# Substitutions in a minibinder against a Roadblock/LAMTOR2 domain protein

The target was a Roadblock/LAMTOR2 domain-containing protein from a Myxococcales bacterium.

Target sequence: MNPNALQPLLDALQQQAGAQTVLLLERSGQRLGASGDVLRMDLTTVGAAATGIRAGAAALARCFGQQGTQELSGQCGDQSFFLMEVDANALLLVVFDHRSNLGLVGHKARRIAPDLAQYLSPSAGGAAALSPDDYENLWG

Starting binder sequence: MSKDEEEDIYLRIDFDNGGYIEMRYEADDLDDGKLRFFKVSYFDADDKDDDDDDEPADPDLQDAARYIFAAMLELLRLIRRR

Structure prediction before any mutation:
Amino acid sequence: MNPNALQPLLDALQQQAGAQTVLLLERSGQRLGASGDVLRMDLTTVGAAATGIRAGAAALARCFGQQGTQELSGQCGDQSFFLMEVDANALLLVVFDHRSNLGLVGHKARRIAPDLAQYLSPSAGGAAALSPDDYENLWG
Amino acid sequence: MSKDEEEDIYLRIDFDNGGYIEMRYEADDLDDGKLRFFKVSYFDADDKDDDDDDEPADPDLQDAARYIFAAMLELLRLIRRR
């Protein structure tokens, strides 16, 4: 497993979006990668919450006859988040404040999501089976 | 919805077709664990008729909206840290 193959993409998103924190999460809620300030977050509980949000969004989309990718956002005071599916098995969470905005965060996240999905799609179930060279050579 | 209410919690779900759902919830109710007020509105992508009623007419829609609303509130509470 080479989580460092994803790190430059996450760092670029964090910097370009002006985000406080960027998290890439597996459908199970497990952290696949992170950038920015993660020390003040309970990442296990955040992952569980994000998994629940994804499941609820899929159910809600079916009520409207939708099957496409959902984007979710929320704001309380100066804290905001943007959450989107990268693919069927991964979620991208971006936490930000007044130093950024939803339009910029969403734009940058959507631009980088295909690159993240490309690195994740070759995963053959066993992430530890992937060689570090595979991740290092997938920079686009 | 008033953009002057900075303590309110604003939640939004955007669908691939350009439609979206908005939900608003007063922040004080998160600390009590009691839902005092929230508003659920749905907007279609090509809709010239605004469907911003608070009426969840479909029971499956009501169940899905309640579930995702609770999950998004939990996430906001976690990232808020206070």
């Amino acid at each position: 497993m080479n989580p460092n193959a994803l790190q430059p993409l996450l760092d670029a998103l964090q910097q370009q979006a002006g985000a406080q924190t960027v998290l890439l999460l597996e459908r199970s809620g497990q952290r696949l990668g992170a950038s920015g300030d993660v020390l003040r977050m309970d990442l296990t509980t955040v992952g569980a919450a994000a998994t629940g949000i994804r499941a609820g969004a899929a159910a809600l989309a079916r009520c409207f006859g939708q099957q496409g990718t959902q984007e979710l956002s929320g704001q309380c005071g100066d804290q905001s988040f943007f959450l989107m599916e990268v693919d069927a098995n991964a979620l991208l969470l971006v936490v930000f404040d007044h130093r950024s905005n939803l339009g910029l965060v969403g734009h940058k996240a959507r631009r980088i999501a295909p690159d993240l999905a490309q690195y994740l799609s070759p995963s053959a179930g066993g992430a530890a089976a992937l060689s570090p060279d595979d991740y290092e050579n997938l920079w686009g | 919805m008033s953009k002057d209410e900075e303590e309110d919690i604003y939640l939004r779900i955007d669908f691939d077709n350009g439609g979206y759902i908005e939900m608003r919830y007063e922040a004080d109710d998160l600390d009590d664990g009691k839902l005092r007020f929230f508003k659920v509105s749905y907007f279609d992508a090509d809709d010239k008729d605004d469907d911003d009623d608070d009426e969840p007419a479909d029971p499956d829609l009501q169940d899905a909206a309640r579930y995702i609303f609770a999950a998004m509130l939990e996430l906001l509470r976690l990232i808020r840290r206070r």

All structures were computer models, and effects on binding were predicted by scoring them, not measured.

## 1. L76F

The L76F mutant, altered in the binder's helix, was superior by the score to the starting design. Leu76 had rested against the target's Gln75 and Phe81. Phenylalanine kept both neighbors and also reached the target's Cys76 and Gln79, so the broader ring probably covered this part of the target's sheet more fully. Contacts shifted elsewhere too, including a new hydrogen bond from the backbone of binder Ile79 to target Gln20. This mutant became the parent, the design on which further substitutions were made.

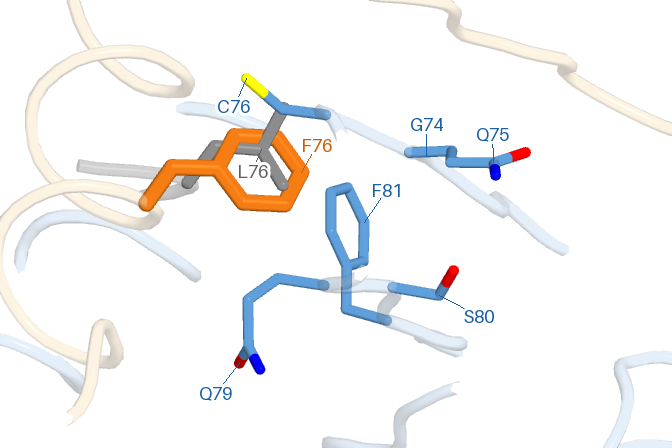
The L76F site, with the old side chain in gray, the new one in orange and target residues, including Gln75, Cys76, Gln79 and Phe81, in blue. These views use one predicted model apiece and draw its polar contacts as dashes; the text follows the consensus of the predictions, so the two can differ.

## 2. L75I

At the adjacent helix position, L75I was expected to give a far weaker binder than the parent and was discarded. Leu75 had touched the target's Ala49, Ile53 and Phe81; isoleucine kept Ala49 and Ile53 but exchanged Phe81 for Ala50. The backbone hydrogen bond from binder Ile79 also disappeared. Isoleucine is as large as leucine but branches nearer the backbone, which suggests that shape and reach mattered here beyond hydrophobicity alone.

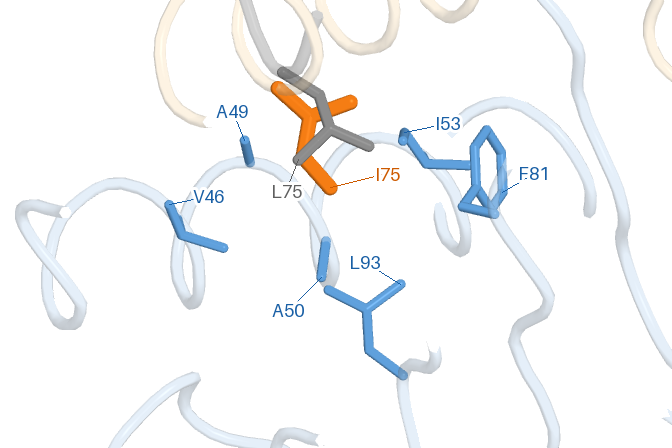
L75I among target residues including Ala49, Ala50, Ile53 and Phe81.

## 3. A71S

The helix substitution A71S left the score about level, and the parent was retained. Serine lay against the target's Gly52 and Ile53, just as alanine had. A small side chain appeared to suit this close approach of two helices, with no evident benefit from the hydroxyl.

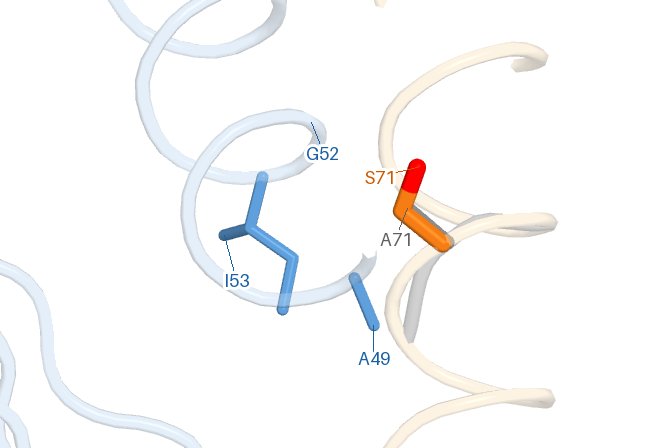
A71S beside target residues Ala49, Gly52 and Ile53.

## 4. D60N

Near the start of the helix, D60N made no appreciable difference to predicted binding and was not kept. Aspartate and asparagine each only grazed the target's Cys63, so the charge probably mattered little there. Some contacts along the binder's first strand were rearranged without net benefit.

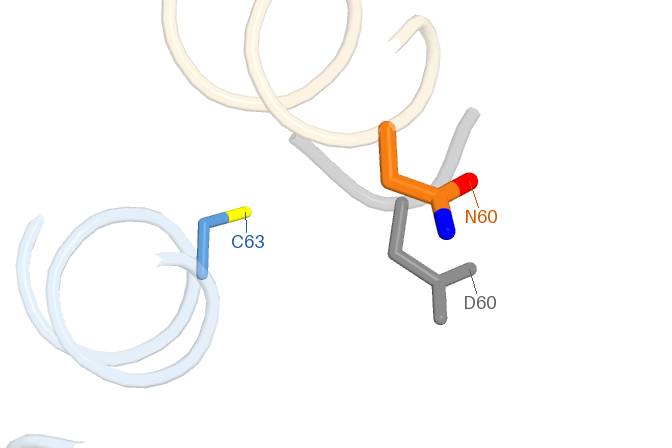
D60N with target residue Cys63.

## 5. E7Q

The E7Q mutant was comparable to the parent and did not replace it. Glu7, in the loop before the first strand, had only brushed the target's Cys76, and glutamine found no lasting partner. The position seemed too peripheral for the loss of its charge to register.

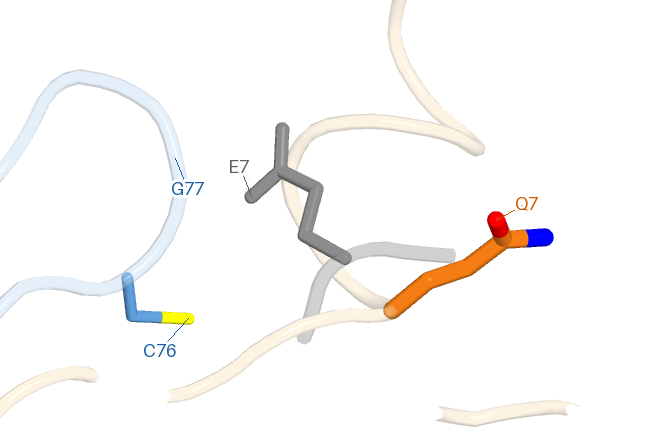
E7Q near target residues Cys76 and Gly77.

## 6. A64F

Enlarging a helix residue with A64F gave about the same score, so alanine stayed. The ring preserved alanine's contacts with the target's Ala59 and Leu60 and extended to Cys63. Meanwhile binder Leu75 gained target Val46, and binder Ile21 lost target Leu60. There was evidently room for the ring, but gains and losses may have canceled.

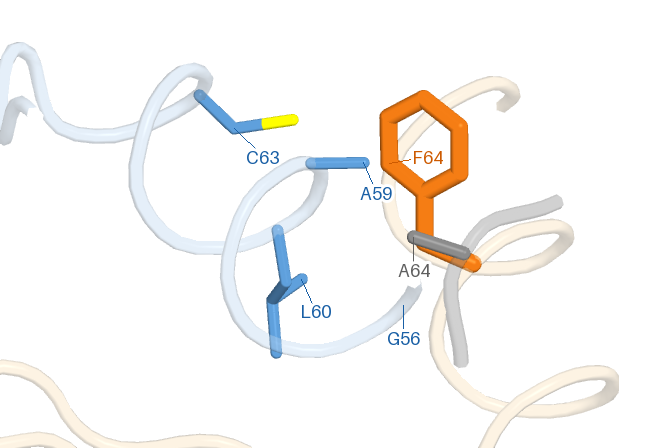
A64F with target residues Gly56, Ala59, Leu60 and Cys63.

## 7. L75H

By the score, L75H was inferior to the parent, and it was dropped. Histidine still met the target's Ala49 and Ile53 and added Gly52, but it lost Phe81. Along the same helix, binder Ala64 parted from target Ala59 and Leu60. A polar ring was probably a poor match for this nonpolar patch. Histidine and isoleucine had both given up Phe81, suggesting that leucine's value lay in bridging the target's helix and sheet.

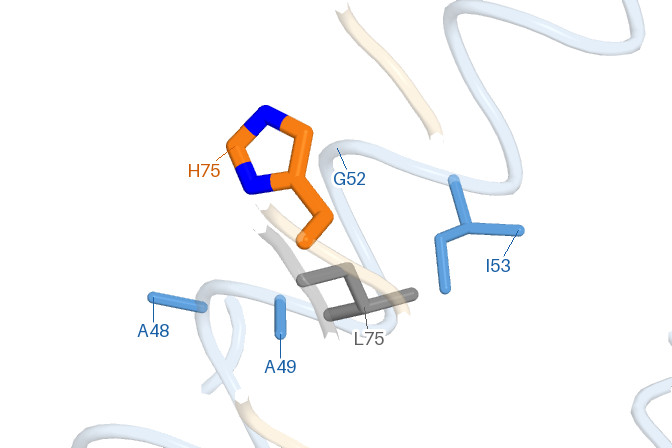
L75H, with the old binder overlaid on the new pose, beside target residues Ala48, Ala49, Gly52 and Ile53.

## 8. M72L

The M72L mutant was expected to be a stronger binder and became the new parent, carrying L76F with it. At this helix position, methionine and leucine both contacted the target's Ile53 and Phe81, so the immediate partners did not explain the gain. Leucine is less flexible and may have fitted the hydrophobic site at a lower entropic cost. Nearby, binder Glu74 gained target Thr45 and binder Phe76 gained target Gly74, while the hydrogen bond from binder Ile79 to target Gln20 was lost.

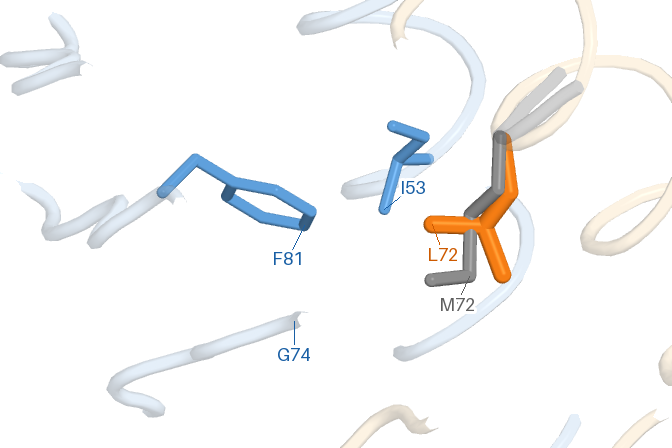
M72L with target residues Ile53, Gly74 and Phe81.

## 9. D14S

In the first strand, D14S scored on a par with the new parent and was not adopted. Both aspartate and serine were hydrogen-bonded to the target's Glu71, backbone to backbone. Such strand pairing uses no side-chain atoms, which probably explains the tolerance.

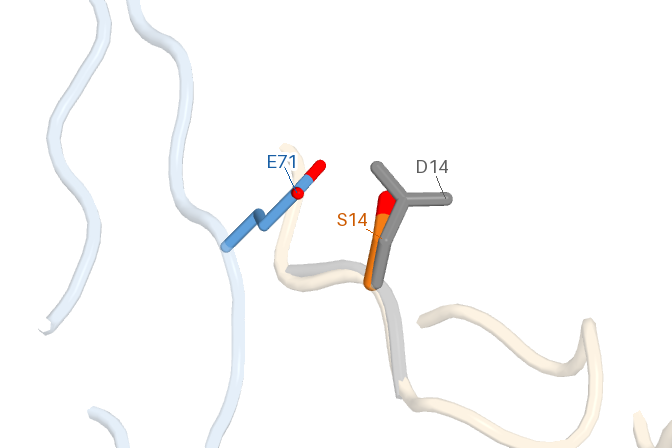
D14S opposite target residue Glu71.

## 10. E74R

Reversing a charge on the helix with E74R left expected binding essentially unchanged, and the parent stood. Arginine lay against the target's Thr45 and Ala49, as glutamate had. Neither partner is charged, so there was little apparent reason to prefer either sign.

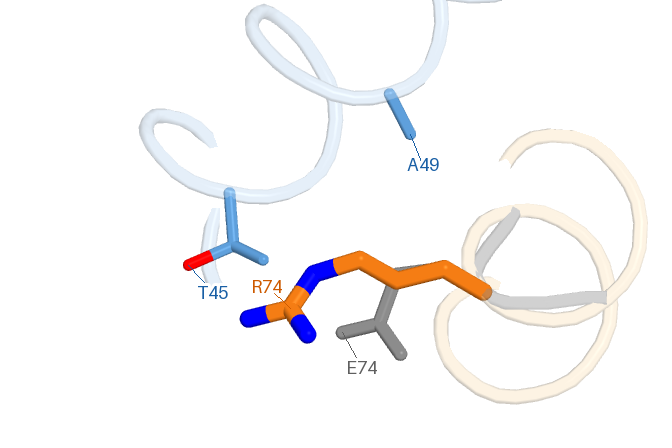
E74R beside target residues Thr45 and Ala49.

## 11. D16E

The D16E mutant was neither superior nor inferior by the score and was set aside. Asp16, in the loop after the first strand, had touched the target's Thr69 and shared a main-chain hydrogen bond with it. The longer glutamate leaned on target Gln70 instead. Among other shifts, binder Ile79 regained its bond to target Gln20. The pairing at the strand's end was perhaps dispensable, or its loss was offset.

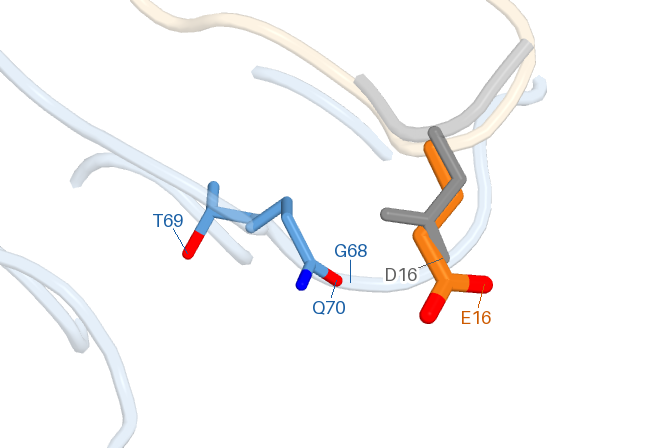
D16E with target residues Gly68, Thr69 and Gln70.

## 12. Y42L

A weaker binder was expected from Y42L, in the third strand, so tyrosine was retained. Tyr42 had lain against the target's Phe64 and Gln66 and formed a hydrogen bond to Gln66. Leucine kept both neighbors but lost the bond. The decline plausibly reflected that loss, although an aromatic ring may also have been the better partner for target Phe64.

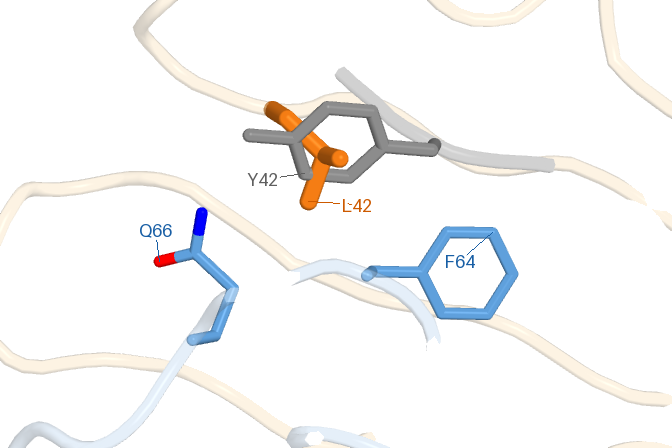
Y42L, with the old binder overlaid on the new pose, beside target residues Phe64 and Gln66.

## 13. E74V

The helix mutant E74V roughly matched the parent and was not carried forward. Valine kept glutamate's contact with the target's Ala49 but no longer reached Thr45. Since acidic, basic and nonpolar residues all scored alike, the side chain at position 74 probably contributed little.

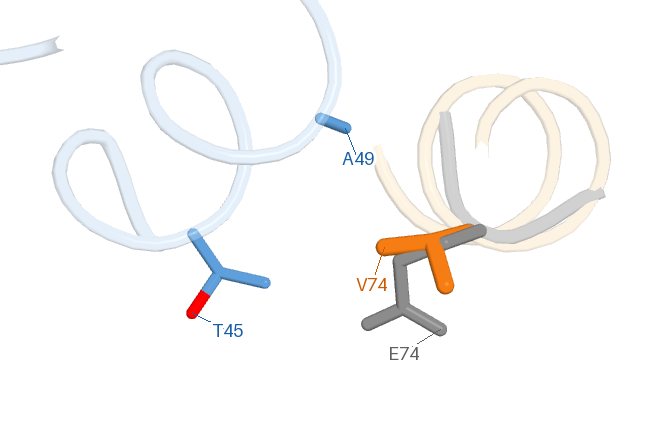
E74V with target residues Thr45 and Ala49.

## 14. L78V

Toward the end of the helix, L78V had little effect on the score, and leucine remained. Valine kept leucine's contacts with the target's Thr45 and Val46 and added Met41 and Asp42. Binder Leu75 also gained target Val46, while binder Phe76 lost target Gly74. A wider set of neighbors did not in itself improve predicted binding.

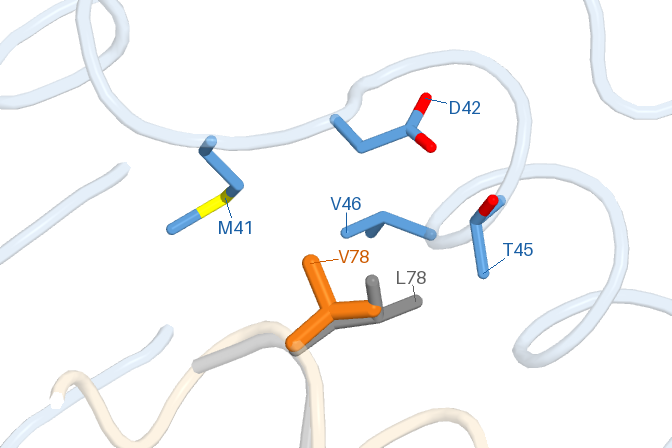
L78V among target residues Met41, Asp42, Thr45 and Val46.

## 15. L61Y

The L61Y mutant was inferior by the score and was rejected. Early in the helix, Leu61 had nestled among the target's Leu60, Cys63 and Phe64, of which tyrosine kept only Cys63. The longer, more polar side chain apparently could not occupy the same hydrophobic niche. New contacts from binder Pro56 to target Phe64 and from binder Asp58 to target Cys63 did not make up the difference.

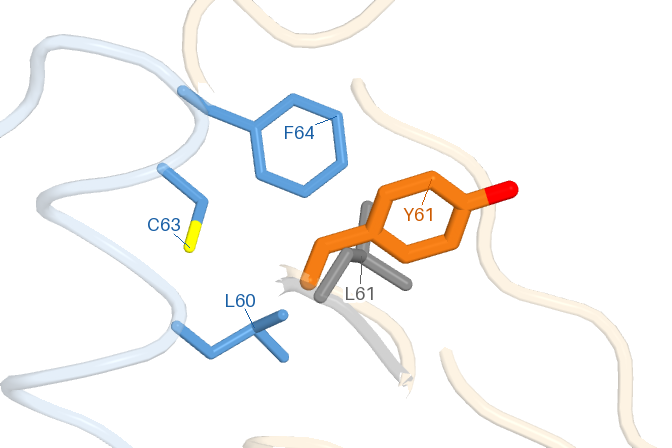
L61Y with target residues Leu60, Cys63 and Phe64.

## 16. Y10S

Predicted binding held steady with Y10S, and the parent was kept. This first-strand position paired with the target's Gln75 through a main-chain hydrogen bond both before and after the ring was removed. As at position 14, the backbone seemed to supply the useful interaction.

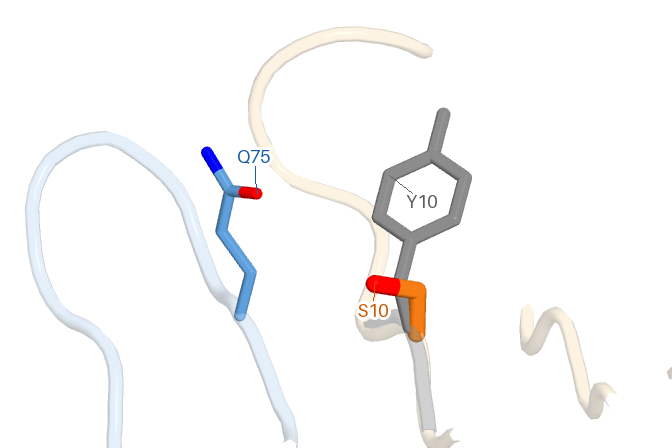
Y10S opposite target residue Gln75.

## 17. M23W

In the second strand, M23W was expected to make a far weaker binder and was discarded. Met23 had touched the target's Leu60, whereas tryptophan made no persistent contact with the target. Elsewhere, binder Asp14 came close to the similarly charged target Glu71, and contacts along the binder's helix shifted. The bulky indole may have disturbed how the binder's sheet and helix fitted together, though the contacts alone did not account for so large a decline.

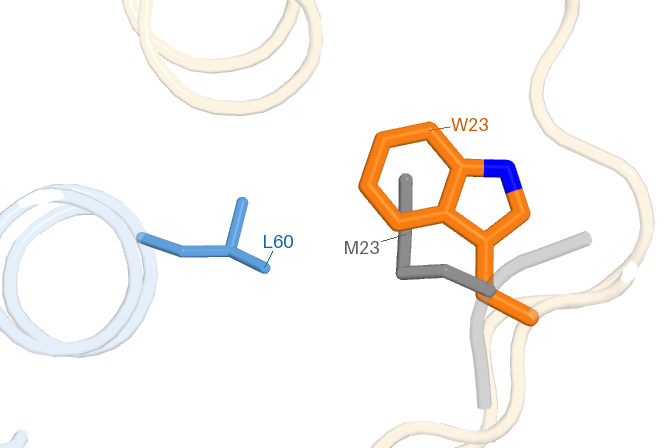
M23W with target residue Leu60.

## The final design

The best design was the mutant from trial 8, which combined L76F and M72L and was far superior by the score to the starting binder.

Final binder sequence: MSKDEEEDIYLRIDFDNGGYIEMRYEADDLDDGKLRFFKVSYFDADDKDDDDDDEPADPDLQDAARYIFAALLELFRLIRRR

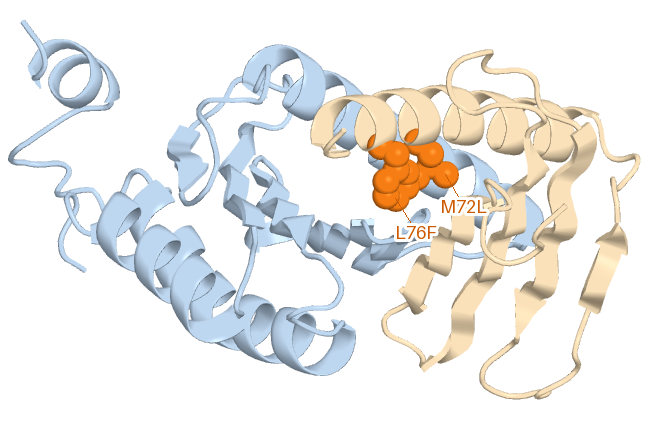
The final complex, with the target in pale blue, the binder in pale orange and the side chains changed by M72L and L76F as orange spheres.

## What the predictions favored

The favored binder paired its first strand with the target's segment from Thr69 to Gln75 and laid a hydrophobic helix face alongside. The pairing ran through the backbones of binder residues 10, 12, 14 and 16, and serine was tolerated at 10 and at 14.

On the helix, the predictions favored leucine at 72, leucine at 75 and phenylalanine at 76. All of these reached target Phe81, and the leucines also met target Ile53. A second patch, around target Leu60, Phe64 and Gln66, was best served by the binder's aliphatic Leu61, flexible Met23 and aromatic, hydrogen-bonding Tyr42.

Charge changes at binder positions 7, 60 and 74 brought no predicted gain, nor did extra contacts at 64 and 78. The substitutions to avoid were those that withdrew an interaction from either patch: β-branched isoleucine or polar histidine at 75, the larger aromatic residues tried at 23 and 61, and leucine in place of the hydrogen-bonding tyrosine at 42.